# Substitutions in a minibinder against RNA polymerase subunit sigma-70

The target, RNA polymerase subunit sigma-70 from Flavobacteriaceae (possibly a single domain): MGKQQDYNKAYNEYWYQLFGYANNILRSSQDAEDVTQEVFLDLWNRLNDLSIEHYKAYLFKAVKFQCAKRLRSKPFTEVLLDKMEAVLNLDDTDDVEDIAENKALLIKKIDVLADELLPEKCLKISKLRFKESLSYKEISTVLNISTSTVDNQINKALKILRKSGVYSSEMMILQFVLTGLITAPCYLSVS

The starting design, a 64-residue minibinder: SEEEKKNLAKFWEIIKEVIANLIKRAEKKNEEKGGKDPRSIRKLELLNEIAALVDSPVEEPISQ

Co-folded model of the target and the binder:
Amino acid sequence: MGKQQDYNKAYNEYWYQLFGYANNILRSSQDAEDVTQEVFLDLWNRLNDLSIEHYKAYLFKAVKFQCAKRLRSKPFTEVLLDKMEAVLNLDDTDDVEDIAENKALLIKKIDVLADELLPEKCLKISKLRFKESLSYKEISTVLNISTSTVDNQINKALKILRKSGVYSSEMMILQFVLTGLITAPCYLSVS
Amino acid sequence: SEEEKKNLAKFWEIIKEVIANLIKRAEKKNEEKGGKDPRSIRKLELLNEIAALVDSPVEEPISQ
């Protein structure tokens, strides 16, 4: 009946679910793994000091807090996130159109900023691919370039956007909170 | 990097503009409901607190 056995059981049962939850928030498998490992290490170090009745609820709350802490240096604090969620919960059916307008404004402004980051060739190819839904072959034909050039430019564009910070995990969290797209309540089980 | 900091600053200016627009819309809705709508007043309180938090970003660690 040792607490070490309870720890091992919780680790084996919840590790994958916690990792998946963190990865959805952080959009980085390395950061999600690090957060999940930190949560279990902290639990281990405090195992004798804690009386935990509901390991799943405790672990998901801990992962949410660690994810928010990693975003904190870019003012995504738990306090900020809680306040934004409270704003969304005050909206009613009368505000559905206002929510849609604010979502579209946010997306448009962020998209314009992302477009400013891309070199002209990358931007042109990326717009054809992602906004006009052309295949690589169709882009190749329209622009008279090889399909391998299309692939290289799309990969270059994605690399630039990832490194810019604009499409980072904190931007995604703010976008979801502002638009009501947050999909992971703290204690939701993955089945 | 400095390029990442510039891009992040542009991102935060966009977020501030979105928050300001939400405040304006909540003010307008409160006026349409007679200026004493409790839901709009609570929303404005929260939005103003969010604006204050965004205007006071977390300090970067000092490397000295």
């Amino acid at each position: 009946m040792g607490k070490q056995q309870d720890y091992n059981k919780a680790y084996n049962e919840y590790w994958y679910q916690l990792f998946g939850y963190a990865n959805n928030i952080l959009r980085s498998s390395q950061d999600a793994e690090d957060v999940t490992q930190e949560v279990f290490l902290d639990l281990w170090n405090r195992l004798n000091d804690l009386s935990i009745e509901h390991y799943k609820a405790y672990l998901f709350k801990a992962v949410k807090f660690q994810c928010a802490k990693r975003l904190r240096s870019k003012p995504f604090t738990e306090v900020l996130l809680d306040k934004m969620e409270a704003v969304l919960n005050l909206d009613d059916t009368d505000d559905v159109e206002d929510i849609a307008e604010n979502k579209a404004l946010l997306i448009k402004k962020i998209d314009v900023l992302a477009d400013e980051l891309l070199p002209e060739k990358c931007l042109k190819i990326s717009k054809l691919r992602f906004k006009e839904s052309l295949s690589y072959k169709e882009i190749s034909t329209v622009l008279n370039i090889s399909t391998s050039t299309v692939d290289n430019q799309i990969n270059k564009a994605l690399k630039i956007l990832r490194k810019s910070g604009v499409y980072s995990s904190e931007m995604m969290i703010l976008q979801f909170v502002l638009t009501g797209l947050i999909t992971a309540p703290c204690y939701l089980s993955v089945s | 990097s400095e390029e990442e900091k510039k891009n992040l600053a542009k991102f935060w200016e966009i977020i501030k503009e979105v928050i300001a627009n939400l405040i304006k819309r909540a003010e307008k809705k409160n006026e349409e409901k007679g200026g004493k709508d409790p839901r709009s007043i609570r929303k404005l309180e929260l939005l103003n607190e969010i604006a204050a938090l965004v205007d006071s970003p977390v300090e970067e660690p000092i490397s000295q």

The site on the target is mostly helical and draws on two stretches, Phe76 to Leu117 and Arg162 to Leu178. The starting binder has no reliably predicted position on it. Every structure and outcome here is computed, and none is measured. Each variant is compared with its parent, the best design so far.

## Arg25His

Problem: Arg25 lies in the binder's first helix, with no dependable contacts. Is the Arg25His variant predicted to bind more tightly or more loosely than the parent?

Solution: Neither; predicted affinity is about the same, and the parent stays. The binder's placement remains uncertain with the shorter, mostly uncharged histidine.

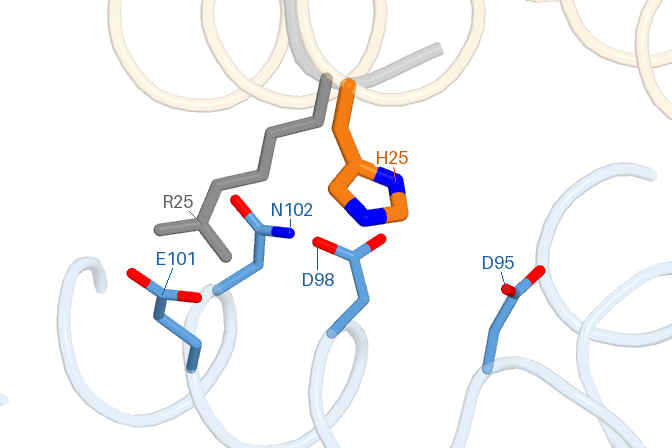
Arg25His, with the old side chain gray, the new one orange, and target Asp95, Asp98, Glu101 and Asn102 blue. Dashes in these pictures mark polar contacts in a single prediction; some don't hold up in repeat predictions, and the text doesn't count them.

## Leu46Glu

Problem: Leu46 sits in the binder's second helix, its partners unknown. If the parent acquires Leu46Glu, which way is binding expected to move?

Solution: Downward, most likely, so leucine stays. Neither design is placed reliably, and it is only a guess that the charge spoils a useful nonpolar surface.

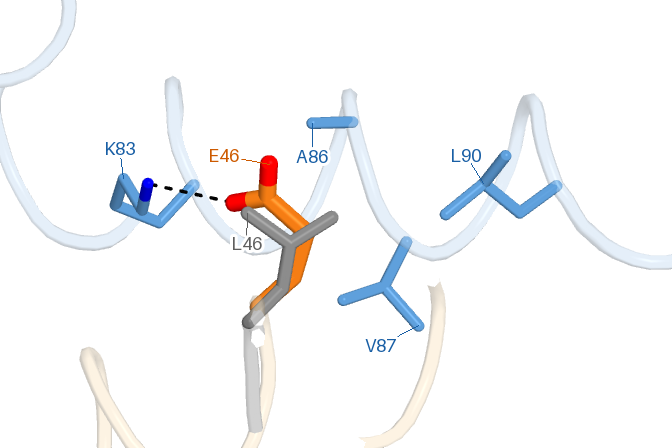
Leu46Glu near target Lys83, Ala86, Val87 and Leu90, with the parent laid onto the variant's pose.

## Ile14Glu

Problem: Ile14, in the binder's first helix, also lacks assignable contacts. How is Ile14Glu predicted to affect complex formation?

Solution: Complex formation is predicted to be disfavoured, and the variant is dropped. Losing a hydrophobic side chain may be the cost, but there is no trustworthy pose to confirm it.

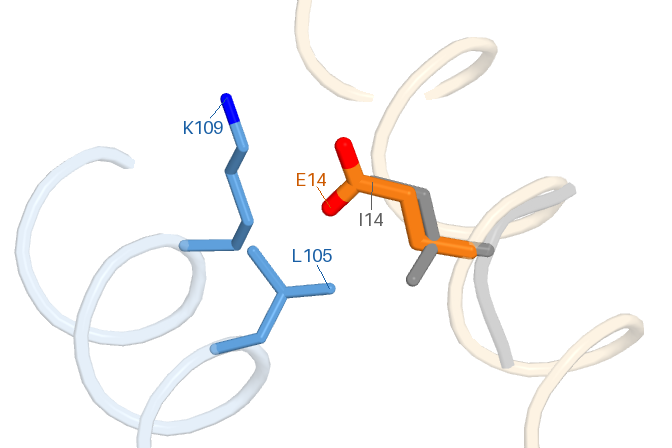
Ile14Glu near target Leu105 and Lys109, with the parent laid onto the variant's pose.

## Pro57Lys

Problem: Pro57 sits in the binder's second helix, without known partners. Is Pro57Lys harmful or helpful to predicted binding?

Solution: Helpful, apparently, and this variant becomes the parent. The binder now takes a defined position, with Lys57 against target Phe76. Proline lacks the backbone hydrogen used in helical bonding, so replacing it may steady the helix, while lysine's hydrocarbon stem can cover an aromatic ring.

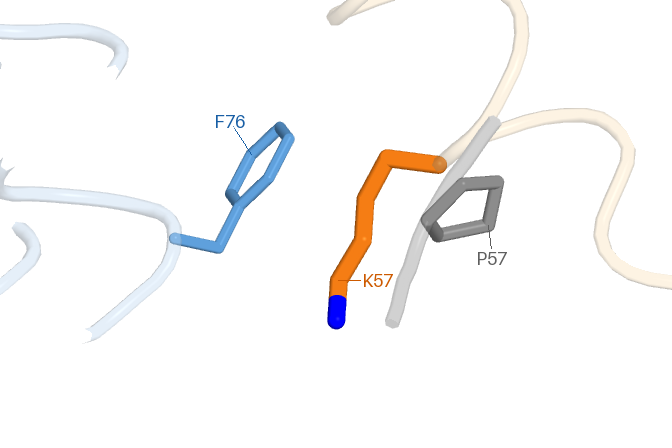
Pro57Lys beside target Phe76.

## Arg39Lys

Problem: Arg39, in the binder's second helix, rests on target Leu90, hydrogen-bonds to its backbone and forms a salt bridge with target Asp92. What happens to modelled binding with Arg39Lys?

Solution: It probably deteriorates, so arginine stays. Lysine keeps the salt bridge but loses both interactions with Leu90, and some contacts shift elsewhere. Charge alone seems insufficient: arginine's broad guanidinium group can serve several partners at once.

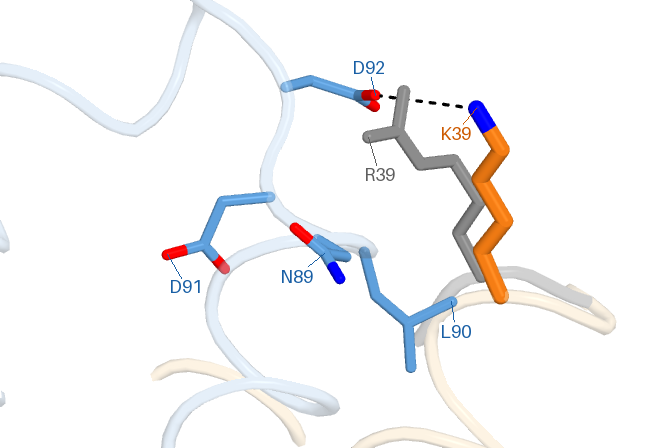
Arg39Lys with target Asn89, Leu90, Asp91 and Asp92.

## Glu4Arg

Problem: Glu4, early in the binder's first helix, only grazes target Lys163 and Ser164. What is the expected affinity change for Glu4Arg?

Solution: None to speak of, and the parent stays. Arg4 brushes target Arg162 through Gly165, while contacts lost elsewhere include binder Arg39's salt bridge. Position 4 may be too lightly engaged for its charge to matter.

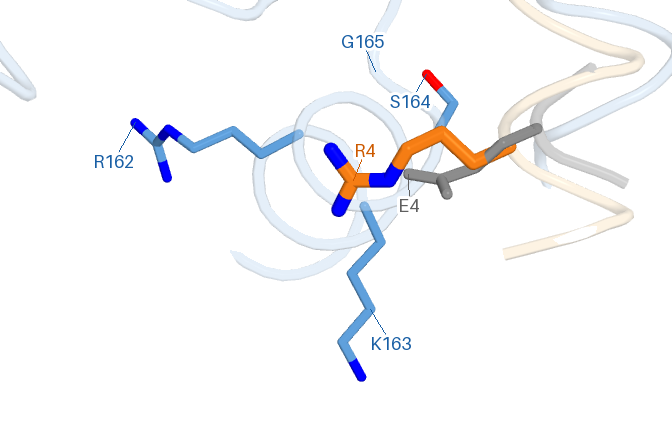
Glu4Arg beside target Arg162, Lys163, Ser164 and Gly165.

## Arg25Gln

Problem: Binder Arg25 now lies against target Asp98 and forms salt bridges with it and Glu101. Is Arg25Gln predicted to give a tighter or a looser binder?

Solution: Neither; predicted affinity roughly matches the parent's, and the substitution is set aside. Gln25 still touches Asp98 and hydrogen-bonds to target Glu101 and Asn102, which plausibly offsets the lost salt bridges.

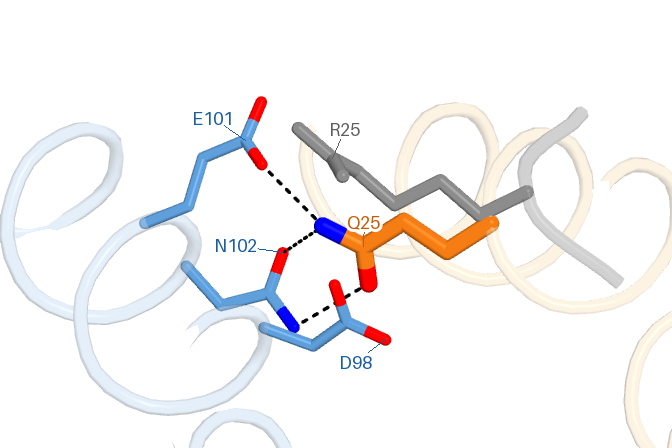
Arg25Gln with target Asp98, Glu101 and Asn102.

## Ile50Leu

Problem: Ile50, in the binder's second helix, nestles among target Leu80, Lys83 and Met84. Which way would predicted binding move with Ile50Leu?

Solution: Downward, most likely, so isoleucine stays. The variant can no longer be placed reliably. These side chains are the same size but branch at different carbons, which suggests that shape matters here.

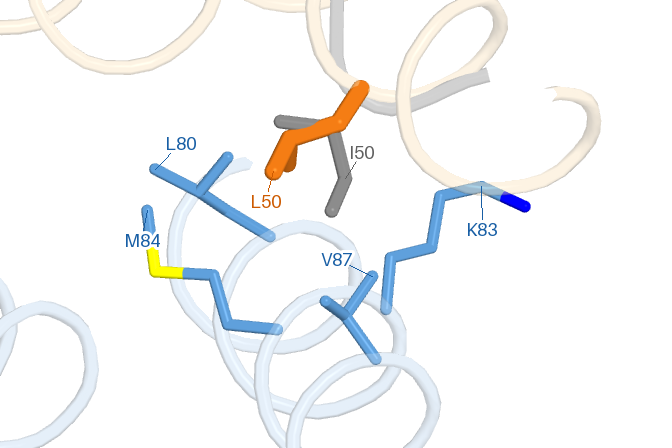
Ile50Leu among target Leu80, Lys83, Met84 and Val87.

## Leu22Met

Problem: Leu22, in the binder's first helix, leans on target Asn102. What does Leu22Met do to complex formation?

Solution: Complex formation is predicted to be favoured, and Met22 is carried forward. It makes only glancing contact with target Val87 and Asn102, while binder Lys29 gains a salt bridge to target Asp98. Methionine's own contacts do not explain the gain, though its flexibility may let neighbours settle.

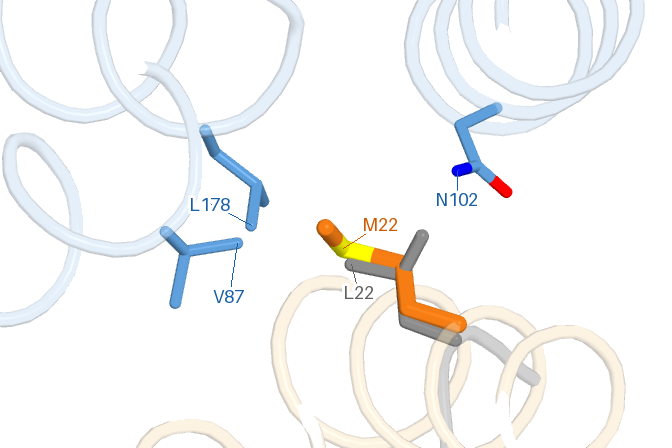
Leu22Met with target Val87, Asn102 and Leu178.

## Phe11Glu + Ile14Glu + Leu46Lys + Leu53Phe

Problem: In the binder's first helix, Phe11 contacts target Ile110, Val166, Met171, Leu174 and Gln175, and Ile14 contacts target Lys109, Ile110 and Leu113. In the second, Leu46 meets target Ala86 and Val87, and Leu53 meets target Phe76, Leu80 and Lys83. Is Phe11Glu + Ile14Glu + Leu46Lys + Leu53Phe harmful or helpful?

Solution: Very harmful to predicted binding, and the variant is discarded. It has no dependable pose. Charges on a largely hydrophobic face are the likely cause, in keeping with Ile14Glu and Leu46Glu alone, but the blame cannot be apportioned.

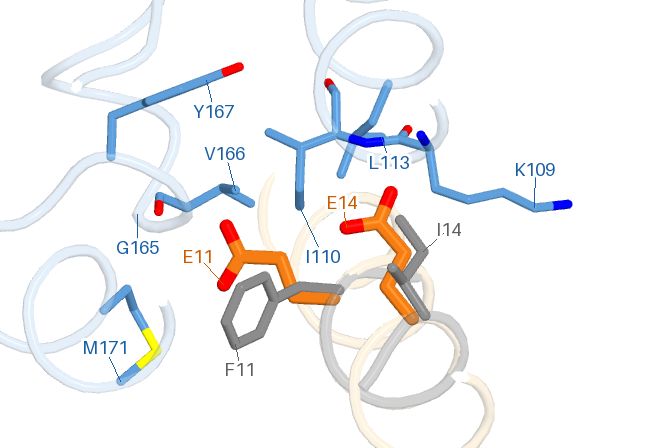
Phe11Glu + Ile14Glu near target Ile110, Leu113, Val166 and Met171, with the variant laid onto the parent's pose.

## Ile15Tyr

Problem: Ile15, in the binder's first helix, touches target Leu178. What happens to modelled binding when the binder carries Ile15Tyr?

Solution: It probably deteriorates, and isoleucine stays. Tyr15 reaches target Leu106, Met171, Leu174, Gln175 and Leu178, and hydrogen-bonds to the Met171 backbone. These added contacts do not explain the decline; perhaps the large ring crowds the interface.

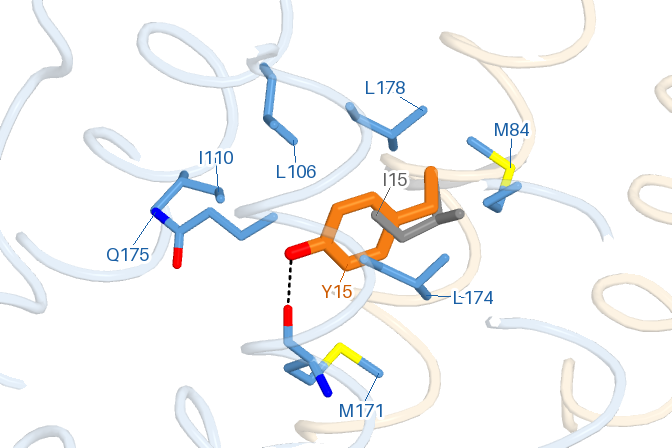
Ile15Tyr among target Leu106, Met171, Leu174, Gln175 and Leu178.

## Lys29Arg + Leu46Phe + Leu47Ala + Gln64Arg

Problem: Lys29, in the binder's first helix, hydrogen-bonds to the target's Asp94 backbone and forms salt bridges with its Asp95 and Asp98. In the second helix, Leu46 touches target Ala86 and Val87, and binder Leu47 shares Val87. The binder's terminal Gln64 has no lasting contact. What affinity change is expected for Lys29Arg + Leu46Phe + Leu47Ala + Gln64Arg?

Solution: A large decrease, so the parent stays. The binder shifts, with Arg29 keeping only the Asp98 bridge and Phe46 meeting target Lys83, Val87 and Val177. Neither Ala47 nor Arg64 holds the target. Disturbed packing around Val87 and lost polar contacts may both contribute, but no substitution is isolated.

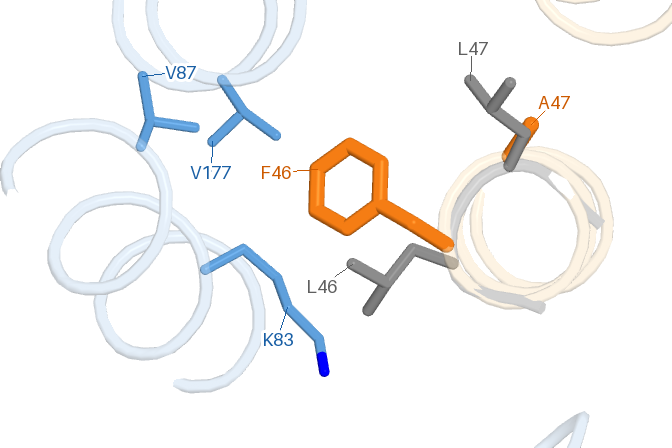
Leu46Phe + Leu47Ala near target Lys83, Val87 and Val177, with the parent laid onto the variant's pose.

## Leu8Ile

Problem: Leu8, in the binder's first helix, covers target Gly165. Is Leu8Ile predicted to bind more tightly or more loosely?

Solution: Neither; predicted affinity stays near the parent's, and leucine is retained. Ile8 also covers Gly165, suggesting that this contact is insensitive to branching.

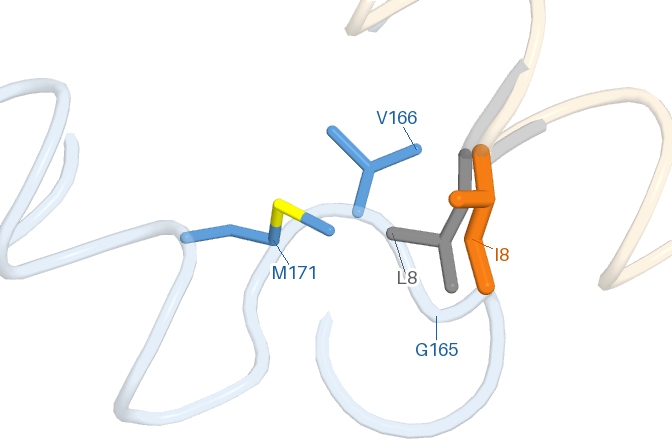
Leu8Ile with target Gly165, Val166 and Met171.

## Arg25Gln on the Met22 parent

Problem: Binder Arg25 lies against target Asp98 and Glu101, forming salt bridges with both. If the present parent acquires Arg25Gln, which way would predicted binding move?

Solution: Upward, most likely, and this variant becomes the parent. Gln25 again touches Asp98 and hydrogen-bonds to target Glu101 and Asn102. This time binder Asn21 also gains a hydrogen bond to Asn102 and contact with target Leu105. The same substitution is neutral with Leu22, so Met22 may allow this polar network to form.

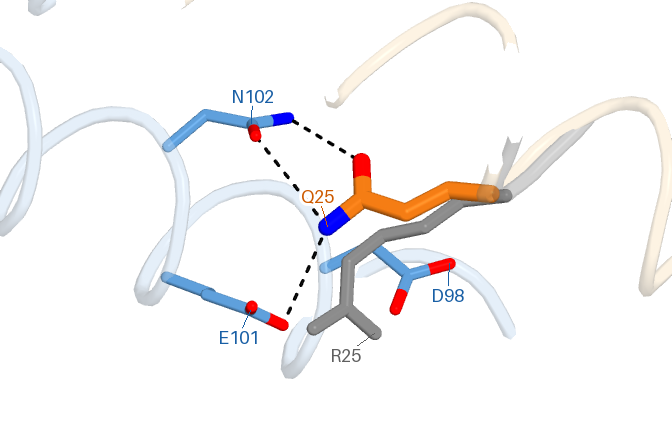
Arg25Gln beside target Asp98, Glu101 and Asn102.

## Glu4Arg on the Gln25 parent

Problem: Binder Glu4 now rests on target Gly165. How does Glu4Arg affect complex formation here?

Solution: It is predicted to leave complex formation essentially unaffected, so the parent stays. Arg4 keeps the contact and adds a hydrogen bond to the target's Lys163 backbone, which may be worth little where water can compete.

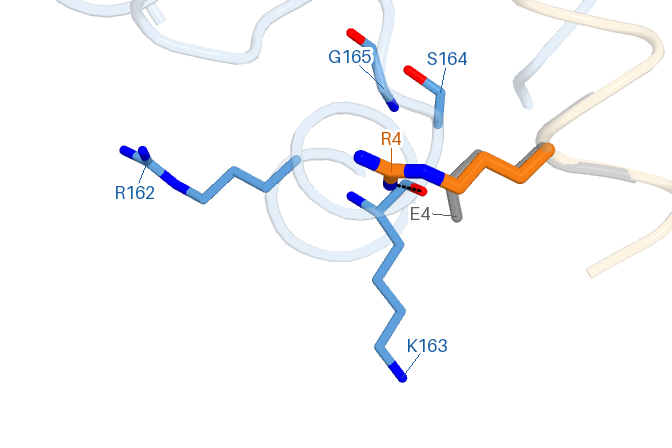
Glu4Arg with target Arg162, Lys163, Ser164 and Gly165.

## Glu4Arg + Leu8Gln + Asn21Gln + Pro61Leu

Problem: Binder Glu4 touches target Gly165, and binder Leu8 touches target Gly165 and Met171. Asn21, also in the first helix, hydrogen-bonds to target Asn102 and meets Leu105. Pro61, in the binder's second helix, has no stable partner. Is Glu4Arg + Leu8Gln + Asn21Gln + Pro61Leu harmful or helpful to predicted binding?

Solution: Helpful, apparently, and all four are kept. Those contacts persist, and Arg4 and Gln8 add hydrogen bonds to the target backbone at Lys163 and Gly165, respectively. Leu61 stays unengaged, though removing proline may help the helix. Glu4Arg alone is neutral, so the gain probably involves the others, but none can be singled out.

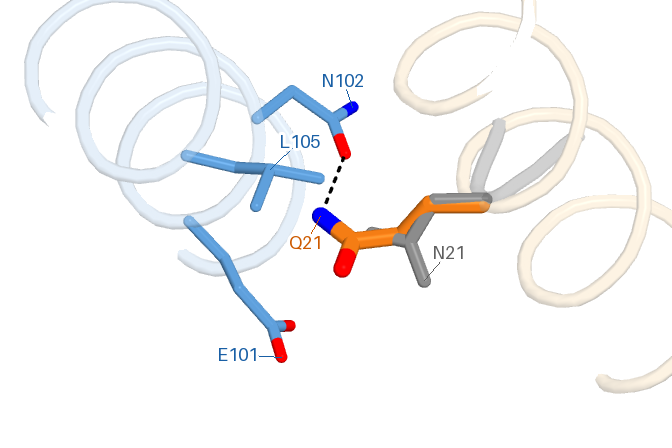
Asn21Gln with target Glu101, Asn102 and Leu105.

## The resulting design

The best design carries Glu4Arg + Leu8Gln + Asn21Gln + Leu22Met + Arg25Gln + Pro57Lys + Pro61Leu. It is predicted to bind far better than the start, with a confidently modelled interface.

Its sequence: SEERKKNQAKFWEIIKEVIAQMIKQAEKKNEEKGGKDPRSIRKLELLNEIAALVDSKVEELISQ

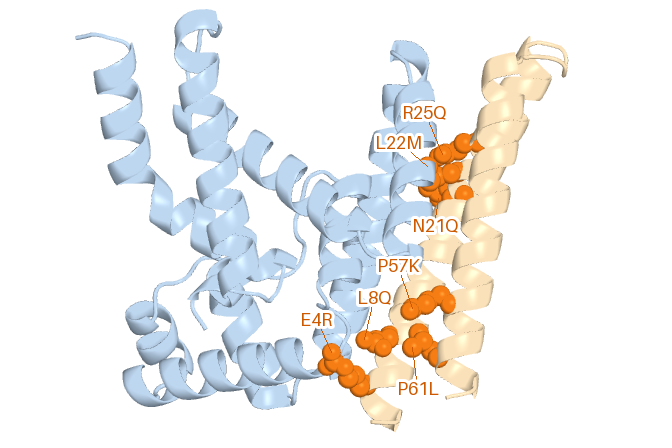
The whole complex, with the target pale blue, the binder pale orange and side chains that differ from the start as orange spheres.

## What this target wants from a binder

The predictions favour two helices with well-fitted hydrophobic faces. On the first, binder Phe11, Trp12, Ile14 and Ile15 cover a surface that includes target Ile110, Leu113, Met171 and Leu174. On the second, binder Leu46, Leu47, Ile50 and Leu53 follow the target from Phe76 to Val87, and lysine is preferred to proline at binder position 57.

The target's acidic stretch from Asp91 to Asp98 is met by binder Lys29, Lys33, Arg39 and Lys43, with arginine preferred to lysine at 39. Near target Glu101 and Asn102, the models favour flexible Met22 on the binder and, in its presence, neutral, hydrogen-bonding Gln25. Binder positions 4 and 8 are more tolerant.

The predictions argue against charges on the hydrophobic faces, notably at binder positions 14 and 46, and against tyrosine at 15 or leucine at 50. Here, fit appears to count for more than added contact.